Substitutions in a nanobody against a Xanthomonadaceae LEA-2 protein

The target was a late embryogenesis abundant protein LEA-2 subgroup domain-containing protein from Xanthomonadaceae: MKHALKLSLAATALALLAACGTGAKRVSPPSAAIQQLTVQANGDWTVDLRLHNFSSVSMRFDSVRLEVSVDEHTAGTLNATPAISIGPTAADVVKVSLKPEGMARIAVADALAGRRSLSYRLQGKVSATPEGASKPREFKVDDRSQLNPAPGLEGVLR

The starting binder was a nanobody, numbered sequentially along its chain: QVQLQESGGGLVQPGGSLRLSCAASGRISSIHTMSWFRQAPGKEREFVAVATRGDRFKFYADSVQGRFTVSRDDAKNTVYLQMNSLKPEDTAVYYCAIRLSGHDRDEADYWGQGTQVTVSS

Folding the sequences together gives this model.
């Protein structure tokens, strides 16, 4: 009887530890970055937008609306409805086209011509639905980084 | 000190052509970009075209793509804008702007005074 109680308490404690250590869903804000910016012949941009899911569950990315600035010049808004699922702690890339404003066009041309870094900022919102959820969640994004002219690739910054 | 002088503006009928020039003079280092902007009455200044050194990259606003051509003569520090198939909507003051190497603060380093283009029947 005392041995059965000790085994029962040990089994209960192990079960409680398993429950405490198992699979609590964590939904965390995603991040966004420019993996690559390609300047087309007409001066428009193709932006390879990297979305990173930091959650412990798969997230379906429903919409992206991000203002882009380069060298402090507003370029415009990246709008996309990616409709892709990104696994836990994973990232994926969405291609988005942008017709940038004139001063942003000059800033990119200057960076390419001068072989210099181009600073950027992404500000806005990302909507994503956690796996198993019925409603999307909205997340604010505000990320800054730099791009460099890619050696050997004309009109490309990464 | 850098000075920019635009020329070649004027009055032209719809469908006509004009060629604008902008010469940069003064203490000039390497010119990274030479650009054209325009401003119609009551509107904000808008981008028209840009050429990088050696004409390696050229970019145009959608409204002028296929009708306007930008080019540079780097030996003369001069940029040109060939404007074909002109429309009344192209009526504006056209400004030249340049960016020199080593500048990191301004939207454009130096601006010209502008030249008027009027497209009217």
């Amino acid at each position: 009887m005392k041995h059965a109680l000790k085994l029962s308490l040990a089994a209960t404690a192990l079960a409680l530890l398993a429950a405490c250590g198992t699979g609590a869903k964590r939904v965390s804000p995603p991040s966004a970055a420019i993996q690559q910016l390609t300047v087309q012949a007409n001066g428009d941009w193709t932006v390879d937008l990297r979305l990173h899911n930091f959650s412990s569950v798969s997230m379906r990315f429903d919409s992206v609306r991000l203002e882009v600035s380069v060298d402090e010049h507003t370029a415009g808004t990246l709008n996309a409805t990616p409709a892709i699922s990104i696994g836990p702690t994973a990232a994926d890339v969405v291609k988005v086209s942008l017709k940038p404003e004139g001063m942003a066009r000059i800033a990119v041309a200057d960076a390419l011509a001068g072989r210099r870094s181009l600073s950027y900022r992404l500000q806005g919102k990302v909507s994503a639905t956690p796996e198993g959820a019925s409603k999307p969640r909205e997340f604010k994004v505000d990320d800054r980084s730099q791009l460099n002219p890619a050696p050997g690739l004309e009109g490309v910054l990464r | 000190q850098v000075q920019l002088q635009e020329s070649g503006g004027g009055l032209v009928q719809p469908g006509g052509s004009l060629r604008l020039s902008c010469a940069a003079s003064g203490r000039i280092s390497s010119i990274h970009t030479m650009s054209w902007f325009r401003q119609a009455p009551g509107k904000e200044r808008e981008f028209v075209a840009v050429a990088t050194r050696g004409d390696r990259f050229k970019f145009y606003a959608d409204s002028v793509q296929g009708r306007f051509t930008v080019s540079r003569d780097d030996a003369k520090n001069t940029v040109y804008l060939q404007m074909n198939s002109l429309k009344p909507e192209d009526t504006a003051v056209y400004y030249c702007a340049i960016r020199l190497s080593g500048h990191d603060r301004d939207e454009a380093d130096y601006w010209g005074q502008g030249t008027q283009v009027t497209v009217s029947s």

All judgments of binding here rest on predicted structures, so both structures and outcomes were computed, not measured.

1. The first candidate changed Val50 to Trp and Arg56 to His, both in the binder's CDR2 loop. The predicted outcome for engagement of the target was a large loss. In the template, the best design so far, Val50 rested against target helix residues Ile106 and Ala109, and Arg56 formed a salt bridge with target Glu154. The candidate could not be placed reliably. Tryptophan may have crowded the helix, and mostly neutral histidine would replace the salt bridge poorly.

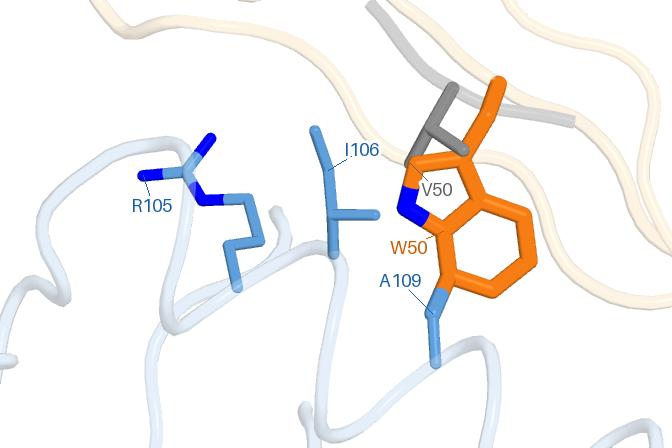
Val50 to Trp near target Arg105, Ile106 and Ala109, with the old side chain gray, the new one orange and target residues blue. Each close-up shows one of several predicted models, with close polar atoms joined by dashes; the text follows the consensus of the predictions, so the two can differ.

2. With Phe57 to Tyr in CDR2 and His103 to Ser in CDR3, the predicted grip was about as tight as before. Phe57 had lain against target Leu112 and Glu154. Tyrosine kept the leucine contact and hydrogen-bonded to the glutamate, while binder position 103 made no lasting contact in either form. The added hydroxyl seemed tolerated, but the template stayed.

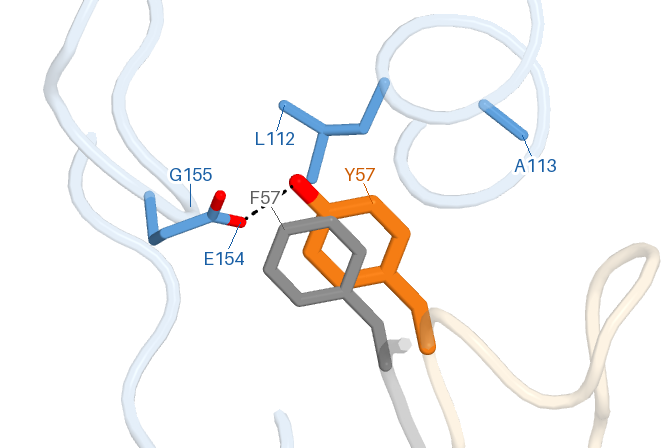
Phe57 to Tyr beside target Leu112, Ala113, Glu154 and Gly155.

3. When Val50 to Ile, Thr52 to Ser, Phe59 to Leu and Glu107 to Asp were applied together, binding was predicted to fall sharply. The first three sites, all in CDR2, had shared contact with target Ala109. Thr52 also met target Ala113, and Phe59 reached target Val39 and Gly43; Glu107 in CDR3 had no steady partner. No dependable pose emerged. Reshaping so much of one nonpolar surface may have spoiled its fit, though no single substitution could be blamed.

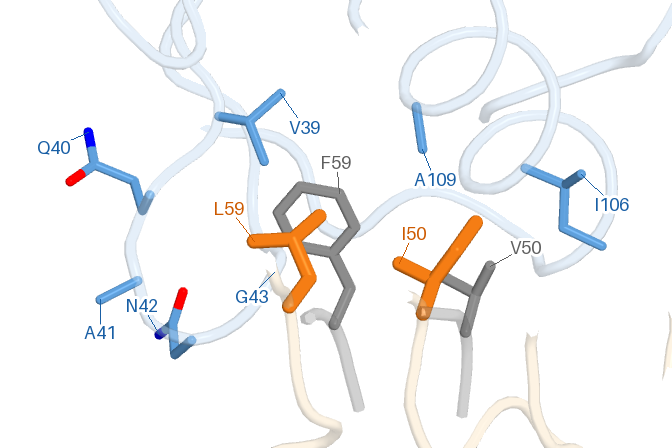
Phe59 to Leu and Val50 to Ile, with target Val39 through Gly43, Ile106 and Ala109.

4. In the candidate with Phe57 to Arg and Glu107 to Ser, the modelled bond with the target was far weaker than in the template. Its position on the target was uncertain. Because Glu107 had made no lasting contact, suspicion fell on position 57, where a flexible, charged chain replaced a ring that had covered target Leu112.

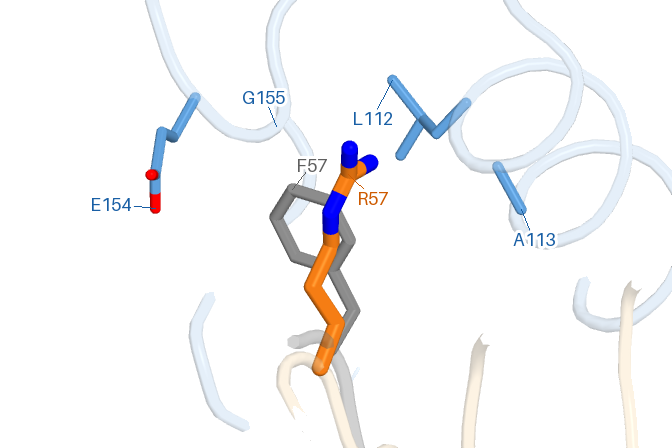
Phe57 to Arg, laid onto the earlier design's pose, near target Leu112, Ala113, Glu154 and Gly155.

5. For Phe59 to Ile with Arg99 to Ser, the predicted outcome was a large loss. Phe59 had spanned target Val39 on a strand and Ala109 on the helix, while Arg99 in CDR3 lay against target Asp110. Again no reliable complex was obtained. Both replacements were shorter, and either might have left a gap.

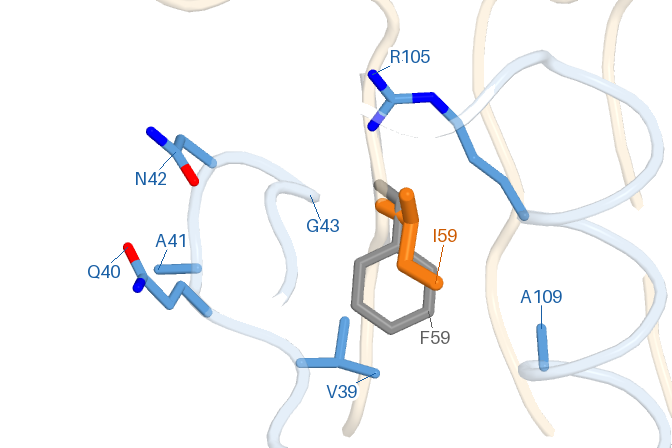
Phe59 to Ile among target Val39 through Gly43, Arg105 and Ala109.

6. Arg99 to Trp, Asp104 to Ser, Glu107 to Ser and Ala108 to Lys, all in CDR3, gave a tighter predicted grip. Arg99 had touched target Asp110 but also sat near the like charge of target Arg116. Tryptophan instead lay against target His73, Met103, Ile106 and Ala107, a largely nonpolar patch suited to its ring. The other sites made no steady contact before or after, though their substitutions made the loop less acidic. The credit could not be divided, and all four entered the template.

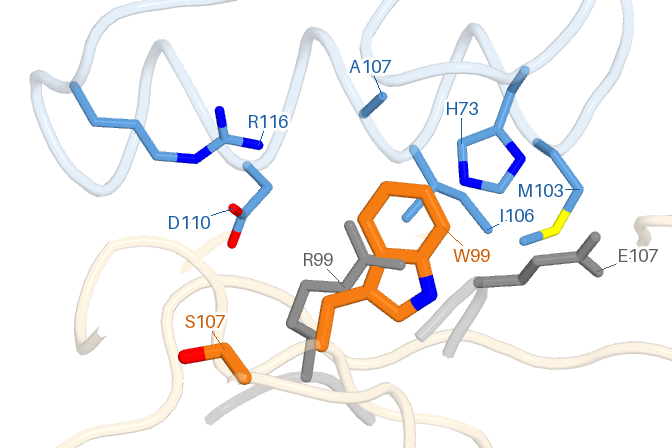
Arg99 to Trp and Glu107 to Ser, with target His73, Met103, Ile106, Ala107, Asp110 and Arg116.

7. With Phe57 to Ala and Gly102 to Val applied to the binder, predicted binding dropped steeply. Phe57 had covered target Leu112, Glu154 and Gly155, an area too broad for alanine's methyl group, and the candidate found no convincing pose. The ring again appeared important, although valine might also have strained CDR3, where the glycine had no target partner.

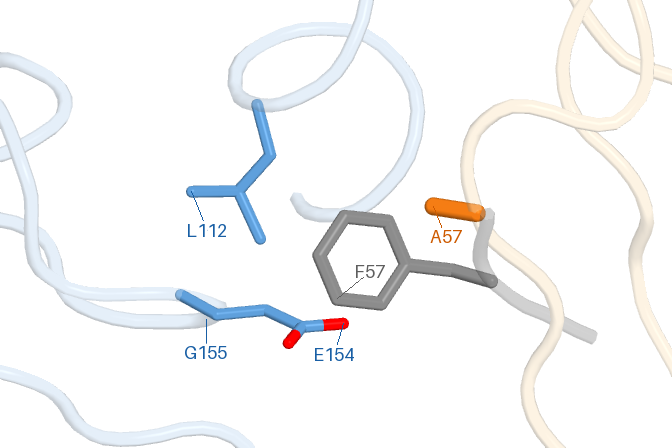
Phe57 to Ala beside target Leu112, Glu154 and Gly155.

8. In the candidate with Ser30 to Asp in CDR1 and Trp99 to Arg, the computed bond was stronger than in the template. Arginine gave up the nonpolar patch and returned to target Asp110, near target Arg116. Position 30 made no steady contact either way. Elsewhere, binder Arg53 gained a hydrogen bond to the backbone of target Ala113, and binder Arg105 gained one to target Ser119. Both substitutions were carried forward. Tryptophan was evidently not required to improve on the start, but the contacts did not explain what the remaining substitutions contributed.

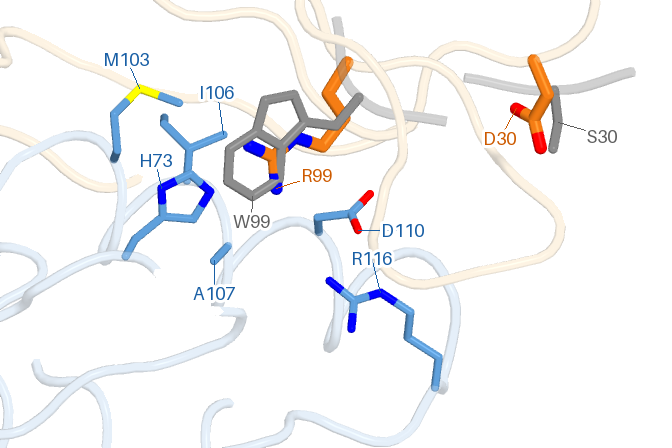
Trp99 to Arg and Ser30 to Asp, with target His73, Met103, Ile106, Ala107, Asp110 and Arg116.

9. The predicted outcome of Val50 to Ala with Arg56 to Val was a large loss. Alanine no longer reached target Ile106 or Ala109, and Val56 only grazed target Glu154, without the salt bridge. Binder Thr33 shifted from target Ala109 and Asp110 to Ile106, and binder His32 lost its hydrogen bond to Asp110. Shortening the two side chains seemed to have unsettled the fit along the helix.

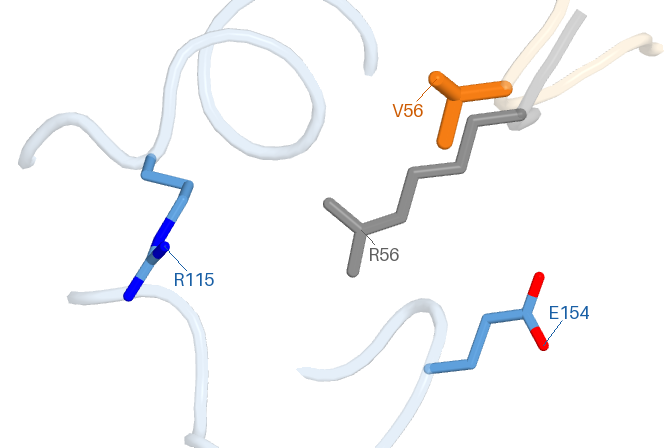
Arg56 to Val near target Arg115 and Glu154.

10. With Phe59 to Met and Arg105 to Tyr, the modelled grip was far looser. Phe59 had contacted target Val39, Gly43, Ala109 and Leu112. The binder's Arg105, in CDR3, had formed a salt bridge with target Asp71 and a hydrogen bond with target Ser119. No trustworthy pose remained. This was the third steep decline involving Phe59, suggesting that its flat ring mattered, although it had never been replaced alone.

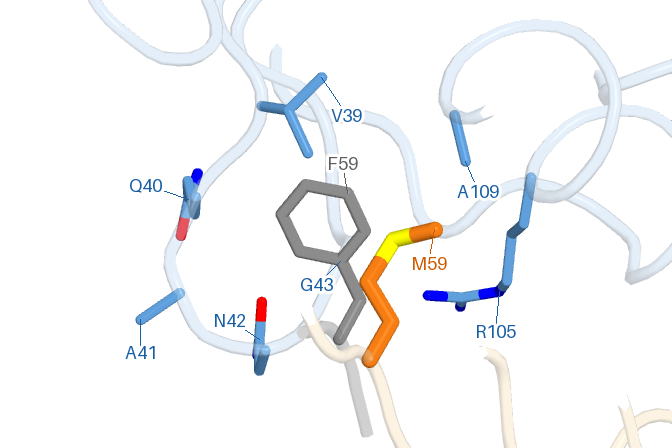
Phe59 to Met among target Val39 through Gly43, Arg105 and Ala109.

11. When Arg56 to Lys and Arg105 to Gly were applied, predicted binding stayed about level. Lysine lost the salt bridge to target Glu154 and merely brushed target Ala113, while glycine gave up target Asp71 and Ser119. Binder Arg53 also lost its backbone hydrogen bond. In possible compensation, binder His32 hydrogen-bonded to target Arg116 and binder Arg99 formed a salt bridge with target Asp110. Neither replaced arginine seemed indispensable, but the template was retained.

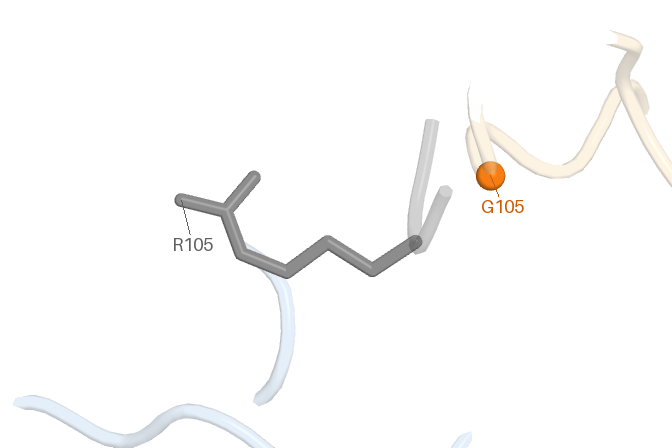
Arg105 to Gly, with the old binder laid onto the new pose and no target residue close enough to draw.

12. In the candidate with His32 to Asn in CDR1 and Asp55 to Asn in CDR2, the predicted bond was stronger than in the template. The smaller Asn32 kept histidine's hydrogen bond to target Asp110 and its contact with target Ala113. Position 55 had no steady partner in either form. Binder Phe37 gained contact with target Met103, and binder Phe57 with target Gly155. The binder may have seated more snugly, though neither substitution was tested alone. Both joined the template.

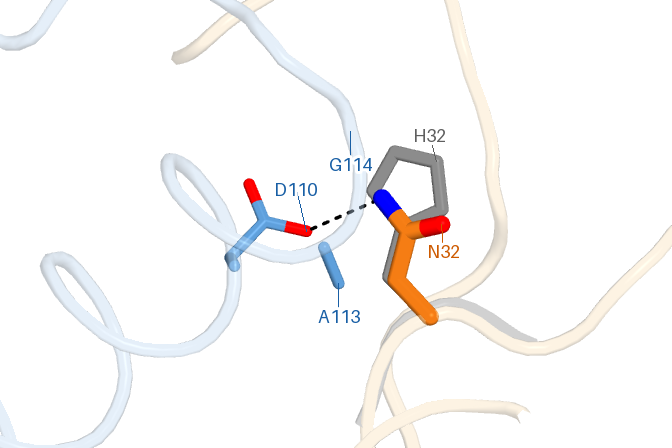
His32 to Asn beside target Asp110, Ala113 and Gly114.

13. For Ser35 to Ala in CDR1 with Arg56 to Lys, the predicted outcome was a loss. Alanine settled against target Ile106, which serine had only grazed. Lysine kept the salt bridge to target Glu154 without arginine's closeness to target Arg115. These contacts looked favorable and did not account for the decline, and the candidate was set aside.

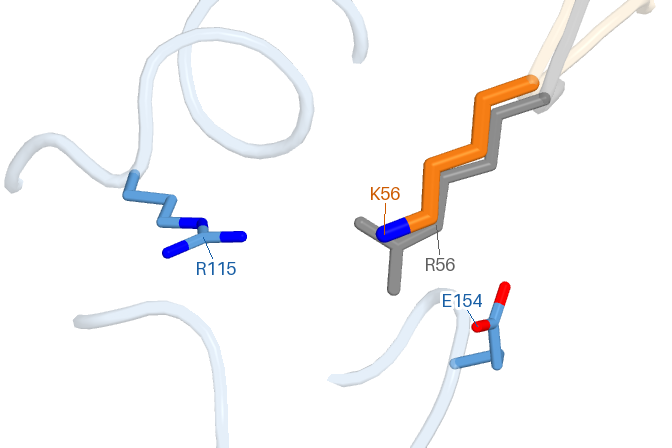
Arg56 to Lys near target Arg115 and Glu154.

14. With Val50 to Ile and Arg105 to Gln, the computed grip was essentially unchanged. Isoleucine preserved the contacts with target Ile106 and Ala109, so one extra carbon seemed acceptable and was unlikely by itself to explain the third candidate. Glutamine lost target Asp71 and Ser119. Binder Arg99 gained contact with target Ile106, while framework residues Phe37 and Phe47 lost some of their hold on the helix. The template stood.

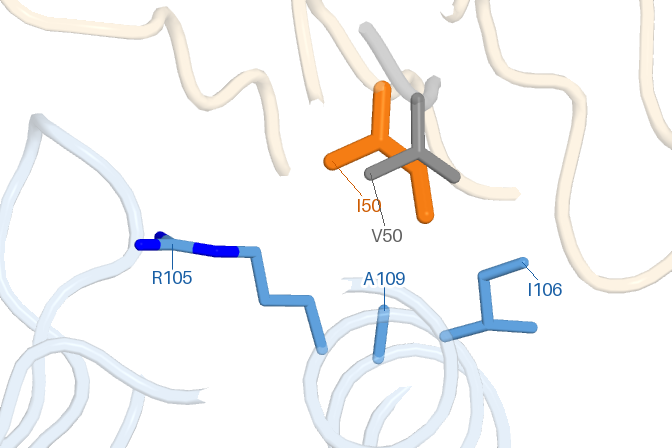
Val50 to Ile beside target Arg105, Ile106 and Ala109.

15. When Ser35 to Thr and Arg105 to Pro were applied, binding was predicted to rise. Threonine rested against target Ile106, adding a methyl group while keeping the hydroxyl that alanine had lacked. Proline lost the hydrogen bond to target Ser119 but lay against target Asp71 and Arg116, and may have stiffened CDR3. Salt bridges formed from binder Asp62 to target Arg105 and from binder Arg99 to target Asp110, although binder Val50 lost touch with target Ile106. Both substitutions were kept, their separate effects unresolved.

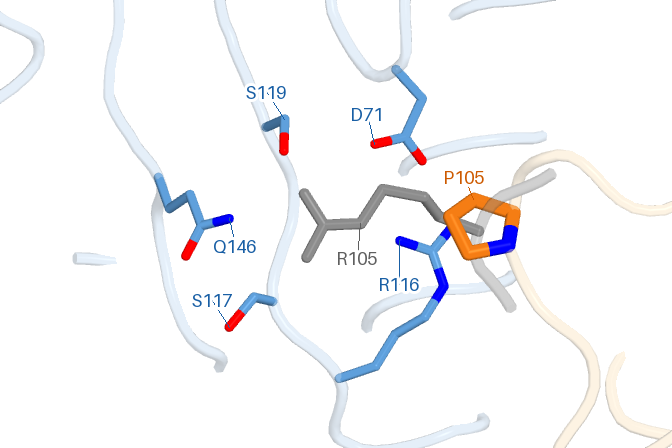
Arg105 to Pro, with target Asp71, Arg116, Ser117, Ser119 and Gln146.

This candidate was the best overall, with a confidently modelled interface and far better predicted binding than the start. It carried Asp30, Asn32, Thr35, Asn55, Ser104, Pro105, Ser107 and Lys108, with Arg99 restored: QVQLQESGGGLVQPGGSLRLSCAASGRISDINTMTWFRQAPGKEREFVAVATRGNRFKFYADSVQGRFTVSRDDAKNTVYLQMNSLKPEDTAVYYCAIRLSGHSPDSKDYWGQGTQVTVSS

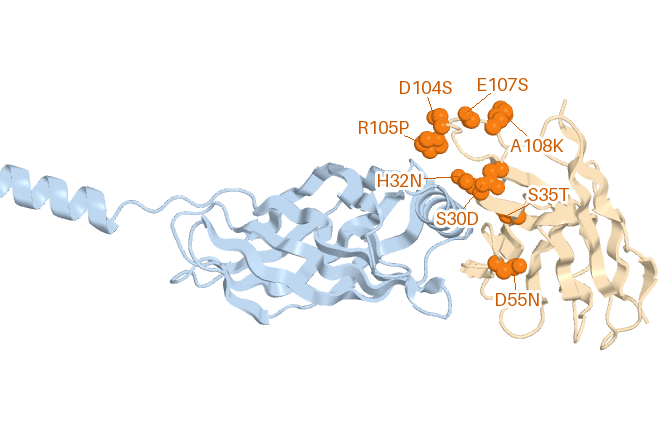
The final complex, with the target pale blue, the binder pale orange and side chains that differ from the start as orange spheres.

The predictions favored a binder that covered the target helix from Gly102 to Ala113 with closely fitted, mostly nonpolar side chains. Binder Phe37, Phe47 and Thr35 met target Ile106, while Thr33, Val50 and Thr52 met target Ala109. Binder position 50 suited valine or isoleucine. Aromatic rings were preferred at binder position 57, where phenylalanine or tyrosine covered target Leu112, and at 59, where phenylalanine bridged helix and strand.

Around this core, the predictions favored polar partners: binder Asn32 and Arg99 for target Asp110, binder Asp62 for target Arg105, and binder Arg53 for the backbone of target Ala113. Arginine was retained at binder position 56, although its salt bridge was absent from the final model. Binder position 105 was more permissive, with proline in the best design. The changes to avoid, each seen only alongside other substitutions, were loss of the ring at 57 or 59 and a much larger or smaller side chain at 50.